# Shaping a minibinder for a bacterial ArsR-type protein

How does a small binder grip a mostly helical surface where greasy side chains lie among amides and charges? It must cover the nonpolar patches without stranding their polar neighbors. The target here is a bacterial HTH arsR-type domain-containing protein, and the binder has 80 residues. All structures and outcomes are computed, so read every effect on binding as a prediction.

Target: MEEGMKMDKLTNTFKVLSDDTRLRILMLLYMQDLCVCQMCGILQISQPSVSKNLAKLRDMNIVIDTRKEKFIEYSIMRDNQDNTFLISILTQLQDNLEKYPVLLDDNQRILDKDHFLNLCDNKSN

Starting binder: NMLMKEIKETAQEIIDVFEKRGEDKKLIKHLKVVKKEGVKSESDLKNYIYMAKLIITIKKDDEEVQKLAKKLLKLLEKLQ

The two are predicted to dock like this:
């Protein structure tokens, strides 16, 4: 049972990364803490889809949400030792970003992140 | 001030290299904002630090751009 739990954490890492949307979300959050509005705009993905995937990542203790003045900001839980392998995979993908055009395009759109803050809710810049 | 002047000058040097090569139009757009306006907020600062790091990553085999992007990164980090 303890041995099965250790393997379960390993296989869950791969299950998390096997979803295109979750992988793209994690690659963004690897680089910057972002709110849902920003992730929706950067990824060009609907808010329900982003929110659903963030809820799964939060339930797995991979991301944490933090209340800022007018919005909720998401971060990868880097201090969680269970995430060390996941983070190493994200690091390797980021180091080779030019090989993955979708991820590269996502990362370049981070530069436009403030453009998307006004699209998401009743909070303003 | 001298730090902001250096940031703008370094951004322009990167723009010049990219334009000469006909590359990286989206990065040029953001570098031009740095050249024109400098760094006006903490949010801008974080964004431009990220941009410098992205350039360093994707231009890893380009010694000229590496030197300039690392210089830009170092200058921006002095504003933190």
């Amino acid at each position: 049972m303890e041995e099965g739990m250790k393997m379960d954490k390993l296989t869950n890492t791969f299950k998390v990364l096997s979803d295109d949307t979750r992988l793209r979300i994690l690659m963004l959050l690897y680089m910057q803490d972002l709110c849902v509005c920003q992730m929706c705009g950067i990824l060009q993905i609907s808010q329900p889809s982003v929110s659903k995937n963030l809820a799964k990542l939060r339930d797995m203790n991979i991301v944490i949400d933090t209340r800022k003045e007018k919005f909720i900001e998401y971060s990868i839980m880097r201090d969680n030792q269970d995430n060390t392998f996941l983070i190493s995979i994200l690091t390797q993908l980021q180091d080779n970003l030019e090989k993955y055009p979708v991820l590269l395009d996502d990362n370049q759109r981070i530069l436009d992140k403030d453009h998307f803050l006004n699209l998401c809710d009743n909070k303003s810049n | 001030n001298m730090l902001m002047k250096e940031i703008k000058e370094t951004a322009q040097e990167i723009i010049d290299v990219f334009e000469k090569r006909g590359e990286d139009k989206k990065l040029i757009k953001h570098l031009k904002v740095v050249k024109k306006e400098g760094v006006k907020s903490e949010s801008d600062l974080k964004n431009y630090i990220y941009m410098a790091k992205l350039i360093i990553t994707i231009k890893k085999d380009d010694e000229e751009v590496q030197k300039l992007a690392k210089k830009l990164l170092k200058l921006l980090e002095k504003l933190q």

Each step is compared with the working design, the best so far. Edited positions always belong to the binder.

## The binder's second and third helices

Q: Step 1 changes K to Y at position 26 and T to I at position 57. What happens?

A: Predicted affinity rises, and both edits are kept. Y26 trades lysine's salt bridge with target D112 for a hydrogen bond and lies against R109 as well as Q108. I57 adds target Q94 to the existing D95 contact. Broader packing may explain the gain, though neither edit is tested alone.

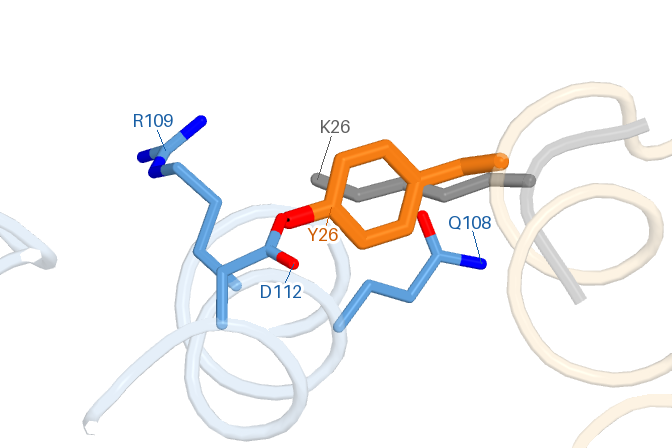
K to Y at position 26 near target Q108, R109 and D112, with the old side chain gray, the new orange and the target blue. In every panel, a dashed line is a polar contact in that particular model; the text counts only contacts that most of the models share.

Q: How does step 2 fare, with Y to L at position 26, L to W at 54 and I to M at 58?

A: It comes out far behind in the prediction, with no reliable binding arrangement. Leucine cannot hydrogen-bond to target D112, and tryptophan may be too bulky where L54 meets target N107 and Q108.

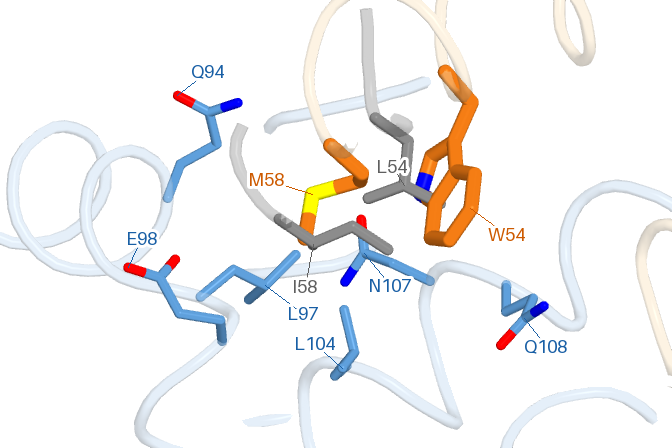
L to W at position 54 and I to M at 58, near target L104, N107 and Q108.

Q: Step 3 tries L to N at position 27, Y to V at 50 and K to A at 60. Help or harm?

A: It is expected to hurt. On helix 3, V50 retains nonpolar contacts but loses tyrosine's hydrogen bonds to target N107. A60 gives up the backbone of target D95 and a salt bridge with E98, while N27 makes no lasting contact.

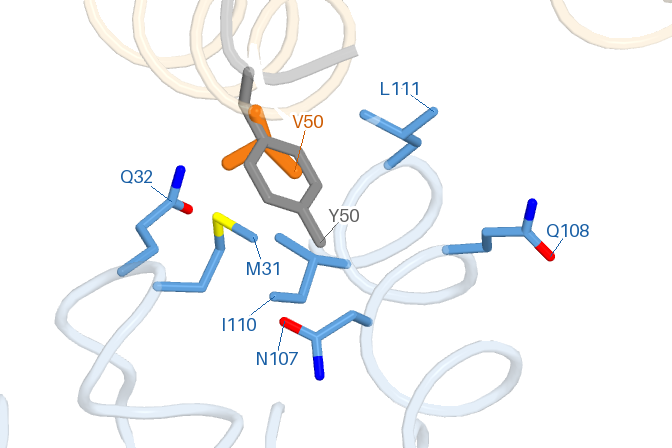
Y to V at position 50, near target M31, N107, I110 and L111.

Q: What follows in step 4 from L to H at position 27, I to R at 57 and I to M at 58?

A: Predicted affinity falls sharply. R57 hydrogen-bonds to the backbone of target Q94, M58 still meets L104, and H27 stays peripheral. These contacts do not explain the drop.

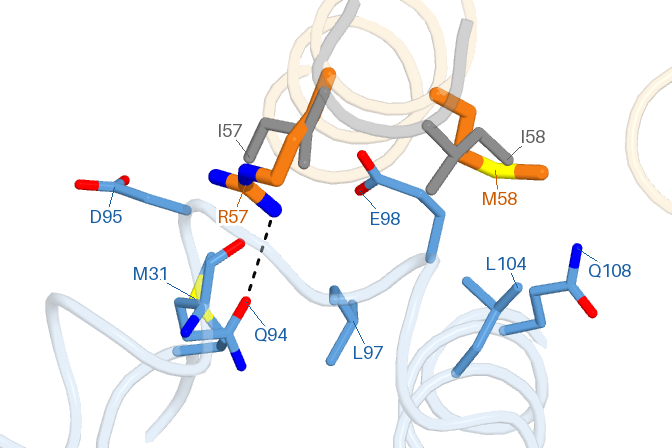
I to R at position 57 and I to M at 58, near target Q94, D95 and L104.

Q: And step 5, with Y to A at position 26 and I to Y at 57?

A: The pair is predicted to be very harmful. A26 is too short to replace tyrosine's contacts, and Y57 only grazes target D95 and E98. Both sites appear to lose packing.

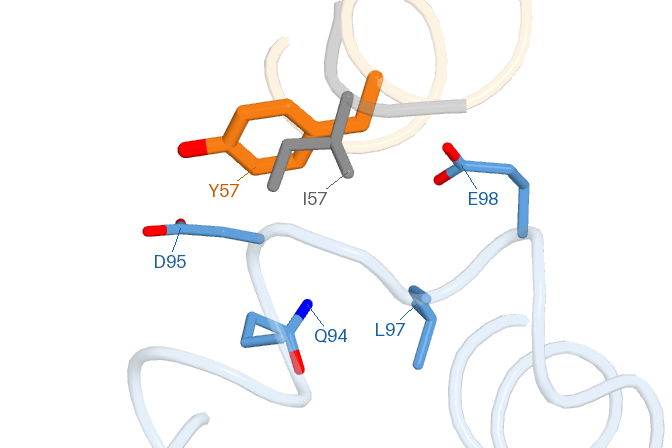
I to Y at position 57, near target Q94, D95 and E98.

Q: Step 6 puts in Y to G at position 26 and L to P at 54. What results?

A: Predicted affinity falls steeply, and the complex cannot be modeled with confidence. Glycine removes the ring, and proline probably disrupts helix 3 where it faces target N107 and Q108.

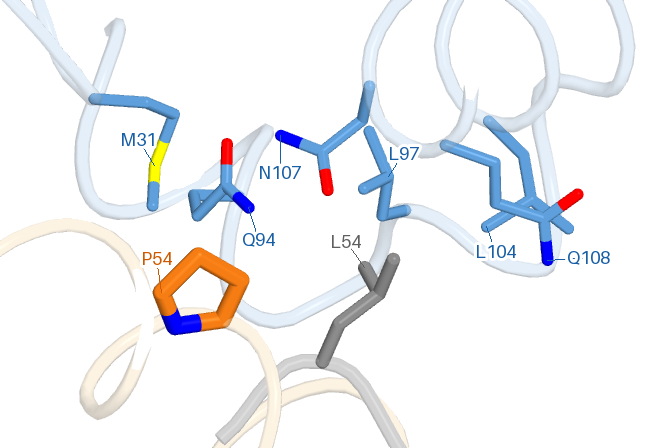
L to P at position 54, near target N107 and Q108.

## The interface from E98 to D114

Q: Step 7 combines D to Y at position 24, S to R at 43 and Y to I at 50. Where does it land?

A: It comes out ahead in the prediction and becomes the working design. R43 forms a salt bridge with target D114, which serine only brushed. Y24, in a loop, now skims target E98, L104 and Q108. I50 gives up the bonds to target N107 but keeps I110 and L111, so those bonds seem dispensable in this combination.

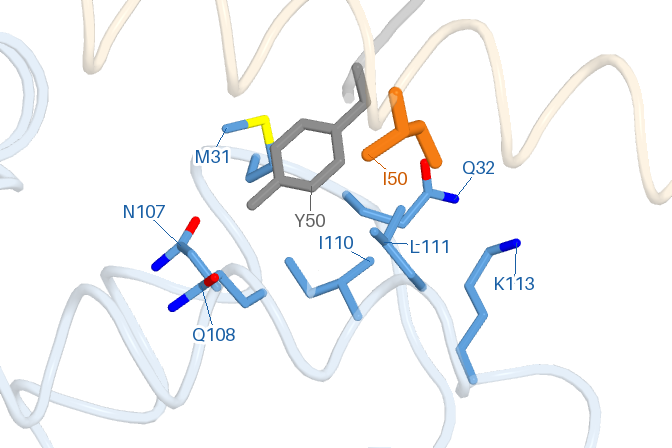
Y to I at position 50, near target Q32, N107, I110 and L111.

Q: What does step 8 do, with Y to L at position 24 and K to T at 60?

A: It is expected to hurt badly, and the binder's placement becomes uncertain. Both loop edits shorten a side chain near target E98, and threonine cannot reproduce K60's salt bridge. Either could be responsible.

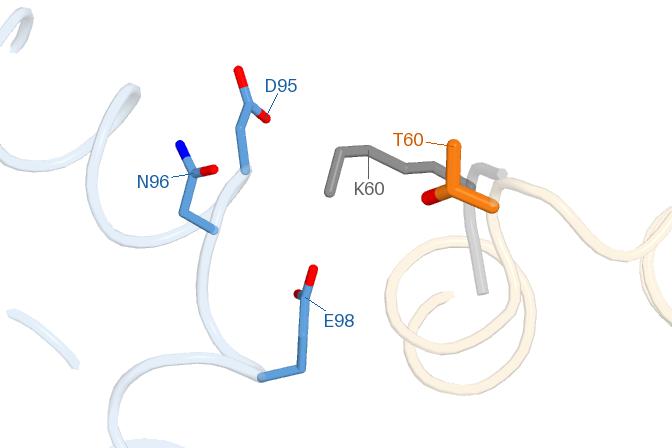
K to T at position 60, near target D95 and E98.

Q: Step 9 makes Y to K at position 26, K to Q at 35 and I to A at 57. Ahead or behind?

A: Far behind in the prediction. K26 brings a positive charge close to target R109, likely a repulsion, and A57 only brushes Q94. Position 35 has no stable target contact either way.

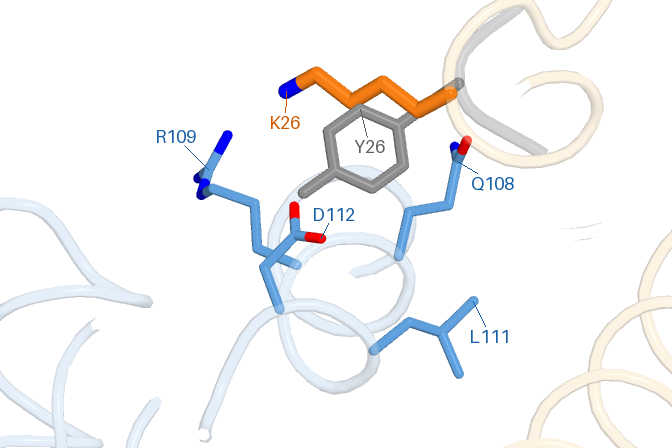
Y to K at position 26, near target Q108, R109 and D112.

Q: How about step 10, with L to S at position 27 and I to L at 57?

A: Predicted affinity falls a long way, with no trustworthy complex. Serine probably cannot cover target Q108 as L27 now does, and leucine's different branching may fit poorly against Q94.

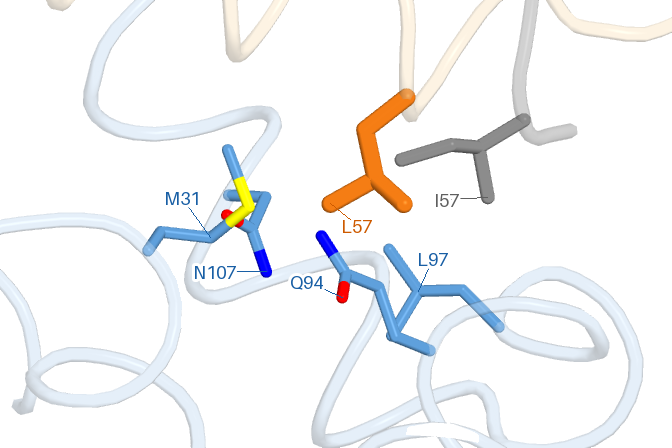
I to L at position 57, near target M31, Q94 and L97.

Q: Step 11 swaps Y to F at position 26, R to K at 43 and L to I at 54. What is the effect?

A: These conservative edits are predicted to be very harmful. K43 and I54 keep their predecessors' partners. F26 shifts from target R109 toward L111 and cannot hydrogen-bond to D112. The missing hydroxyl is a plausible cause, but is not isolated.

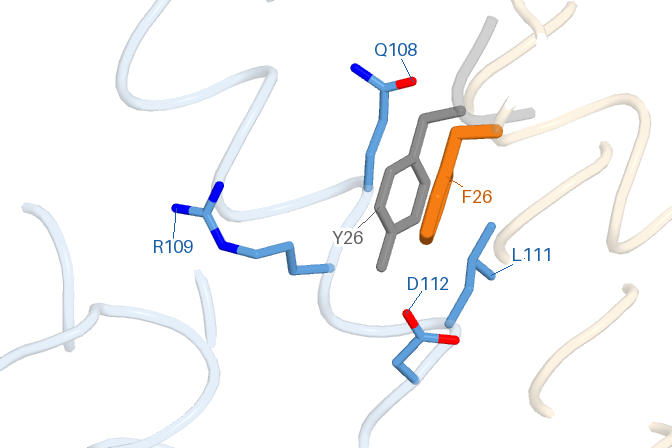
Y to F at position 26, near target R109, L111 and D112.

Q: In step 12, what comes of Y to Q at position 26, L to F at 27 and K to R at 60?

A: The variant falls far behind in the prediction, without a dependable docking geometry. R60 preserves the charge, but glutamine lacks tyrosine's broad face and F27 may crowd target Q108.

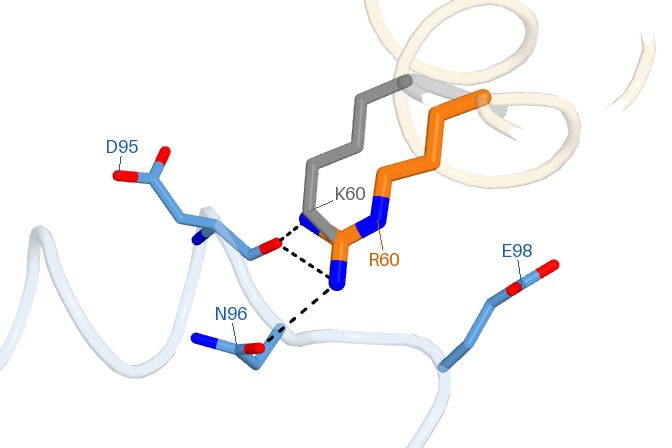
K to R at position 60, near target D95 and E98.

Q: Step 13 joins Y to R at position 24, Y to Q at 26 and I to L at 57. What happens?

A: Predicted affinity drops heavily, and no convincing complex emerges. Both rings near target Q108 give way to flexible polar chains, which may pack less well, though L57 could also contribute.

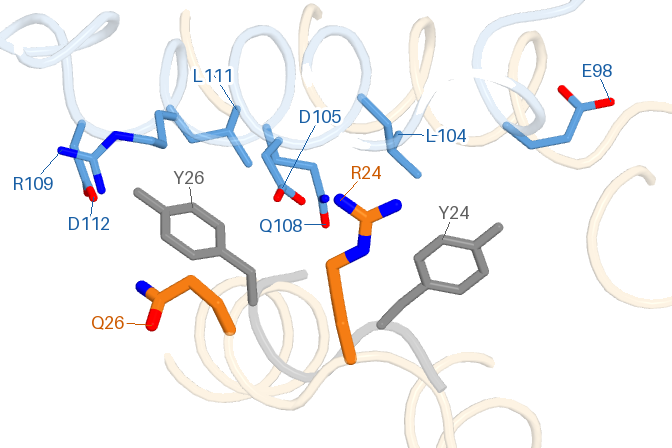
Y to R at position 24 and Y to Q at 26, overlaid on the working design's pose near target E98, Q108 and D112.

Q: Does step 14 help or hurt, with Y to S at position 24, N to Q at 47 and I to M at 58?

A: It is expected to hurt greatly. S24 loses touch with the target. Q47 keeps the backbone bond to target L111 but drops one to K113, and M58 exchanges L97 for Q108. Binder I50 also leaves target L111, suggesting a looser fit.

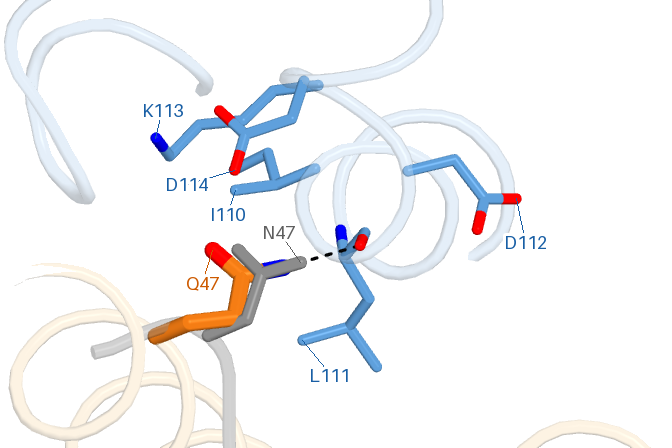
N to Q at position 47, near target L111 and K113.

## Helix 3 and the binder residues around it

Q: Step 15 brings R to I at position 43 and L to V at 54. How does it compare?

A: It trails far behind in the prediction, and its binding mode is unresolved. Isoleucine cannot pair with the charge of target D114, and valine may fall short of N107 and Q108.

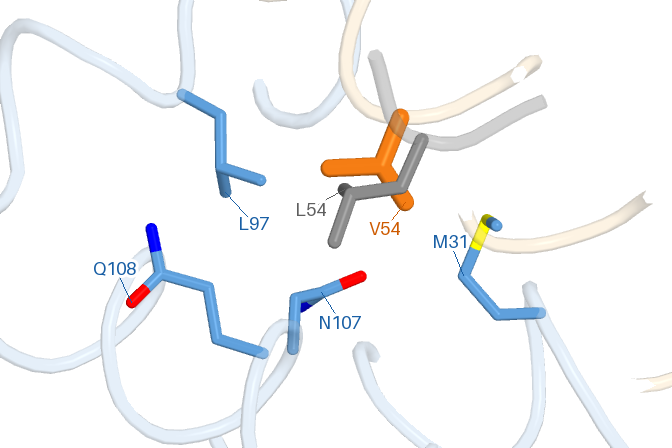
L to V at position 54, near target N107 and Q108.

Q: What about step 16, with Y to R at position 26, R to Q at 43 and I to V at 58?

A: Predicted affinity falls markedly. R26 gains a salt bridge with target D112 but sits near the positive R109, which may offset it. Q43 loses the bridge to target D114, and the smaller V58 loses L97.

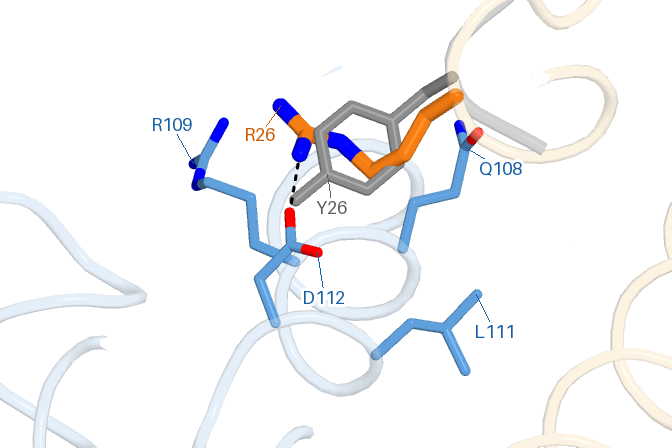
Y to R at position 26, near target Q108, R109 and D112.

Q: Step 17 pairs I to Q at position 50 with I to L at 57. What is the outcome?

A: It is predicted to be strongly harmful, with no credible placement. A polar amide probably suits target I110 and L111 poorly, although L57 again clouds the cause.

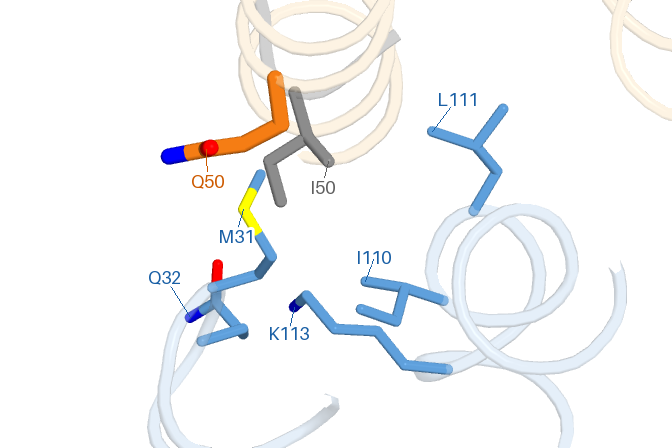
I to Q at position 50, near target I110 and L111.

Q: What does step 18 yield, with S to T at position 41, Y to R at 48 and K to S at 74?

A: Predicted affinity rises, and all three edits are kept. None of these positions holds a target contact before or after, so the effect is presumably indirect. Binder Y24 now hydrogen-bonds to target E98 and settles against L104 and Q108, while K60 loses its bonds to D95 and E98.

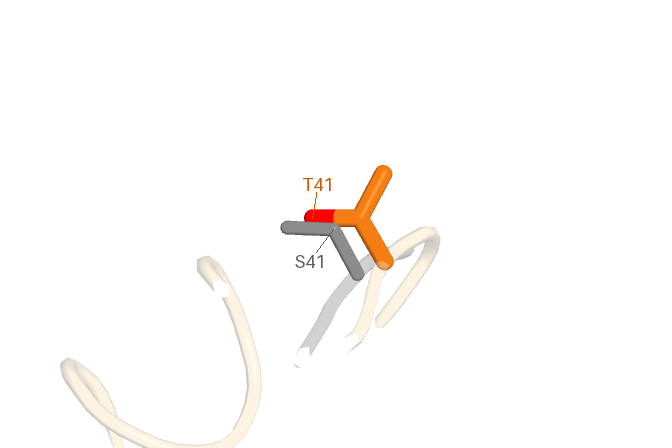
S to T at position 41, with no target residue near enough to draw.

## What this target asks of a binder

The best design carries the edits of steps 1, 7 and 18. It comes out far ahead of the start in the prediction, with a confidently modeled interface.

Final binder: NMLMKEIKETAQEIIDVFEKRGEYKYLIKHLKVVKKEGVKTERDLKNRIIMAKLIIIIKKDDEEVQKLAKKLLSLLEKLQ

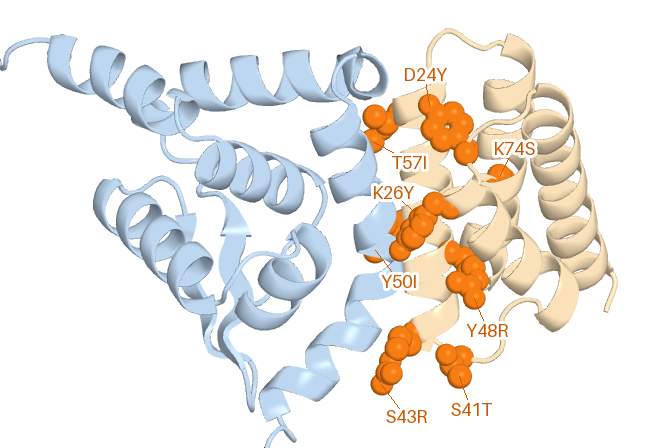
The final complex, with the target pale blue, the binder pale orange and side chains that differ from the start as orange spheres.

Because edits always come in groups, preferences at single positions are inferences. The predictions favor tyrosines at binder positions 24 and 26, whose rings lie against target Q108 while they hydrogen-bond to E98 and D112, respectively. Binder H30, N47, I50 and M51 gather around target L111, with N47 bonding to its backbone.

Medium-sized nonpolar side chains suit the rest of this face: binder L27 and L54 by target Q108, I57 by M31 and Q94, and I58 by L104. At the edges, the models place binder R43 against target D114 and K59 in a salt bridge with E98.

The predictions argue against replacing either tyrosine, putting positive charge beside target R109, or introducing proline into helix 3. They also discourage reshaping positions 54, 57 and 58, where even similar side chains appear only in variants that come out far behind.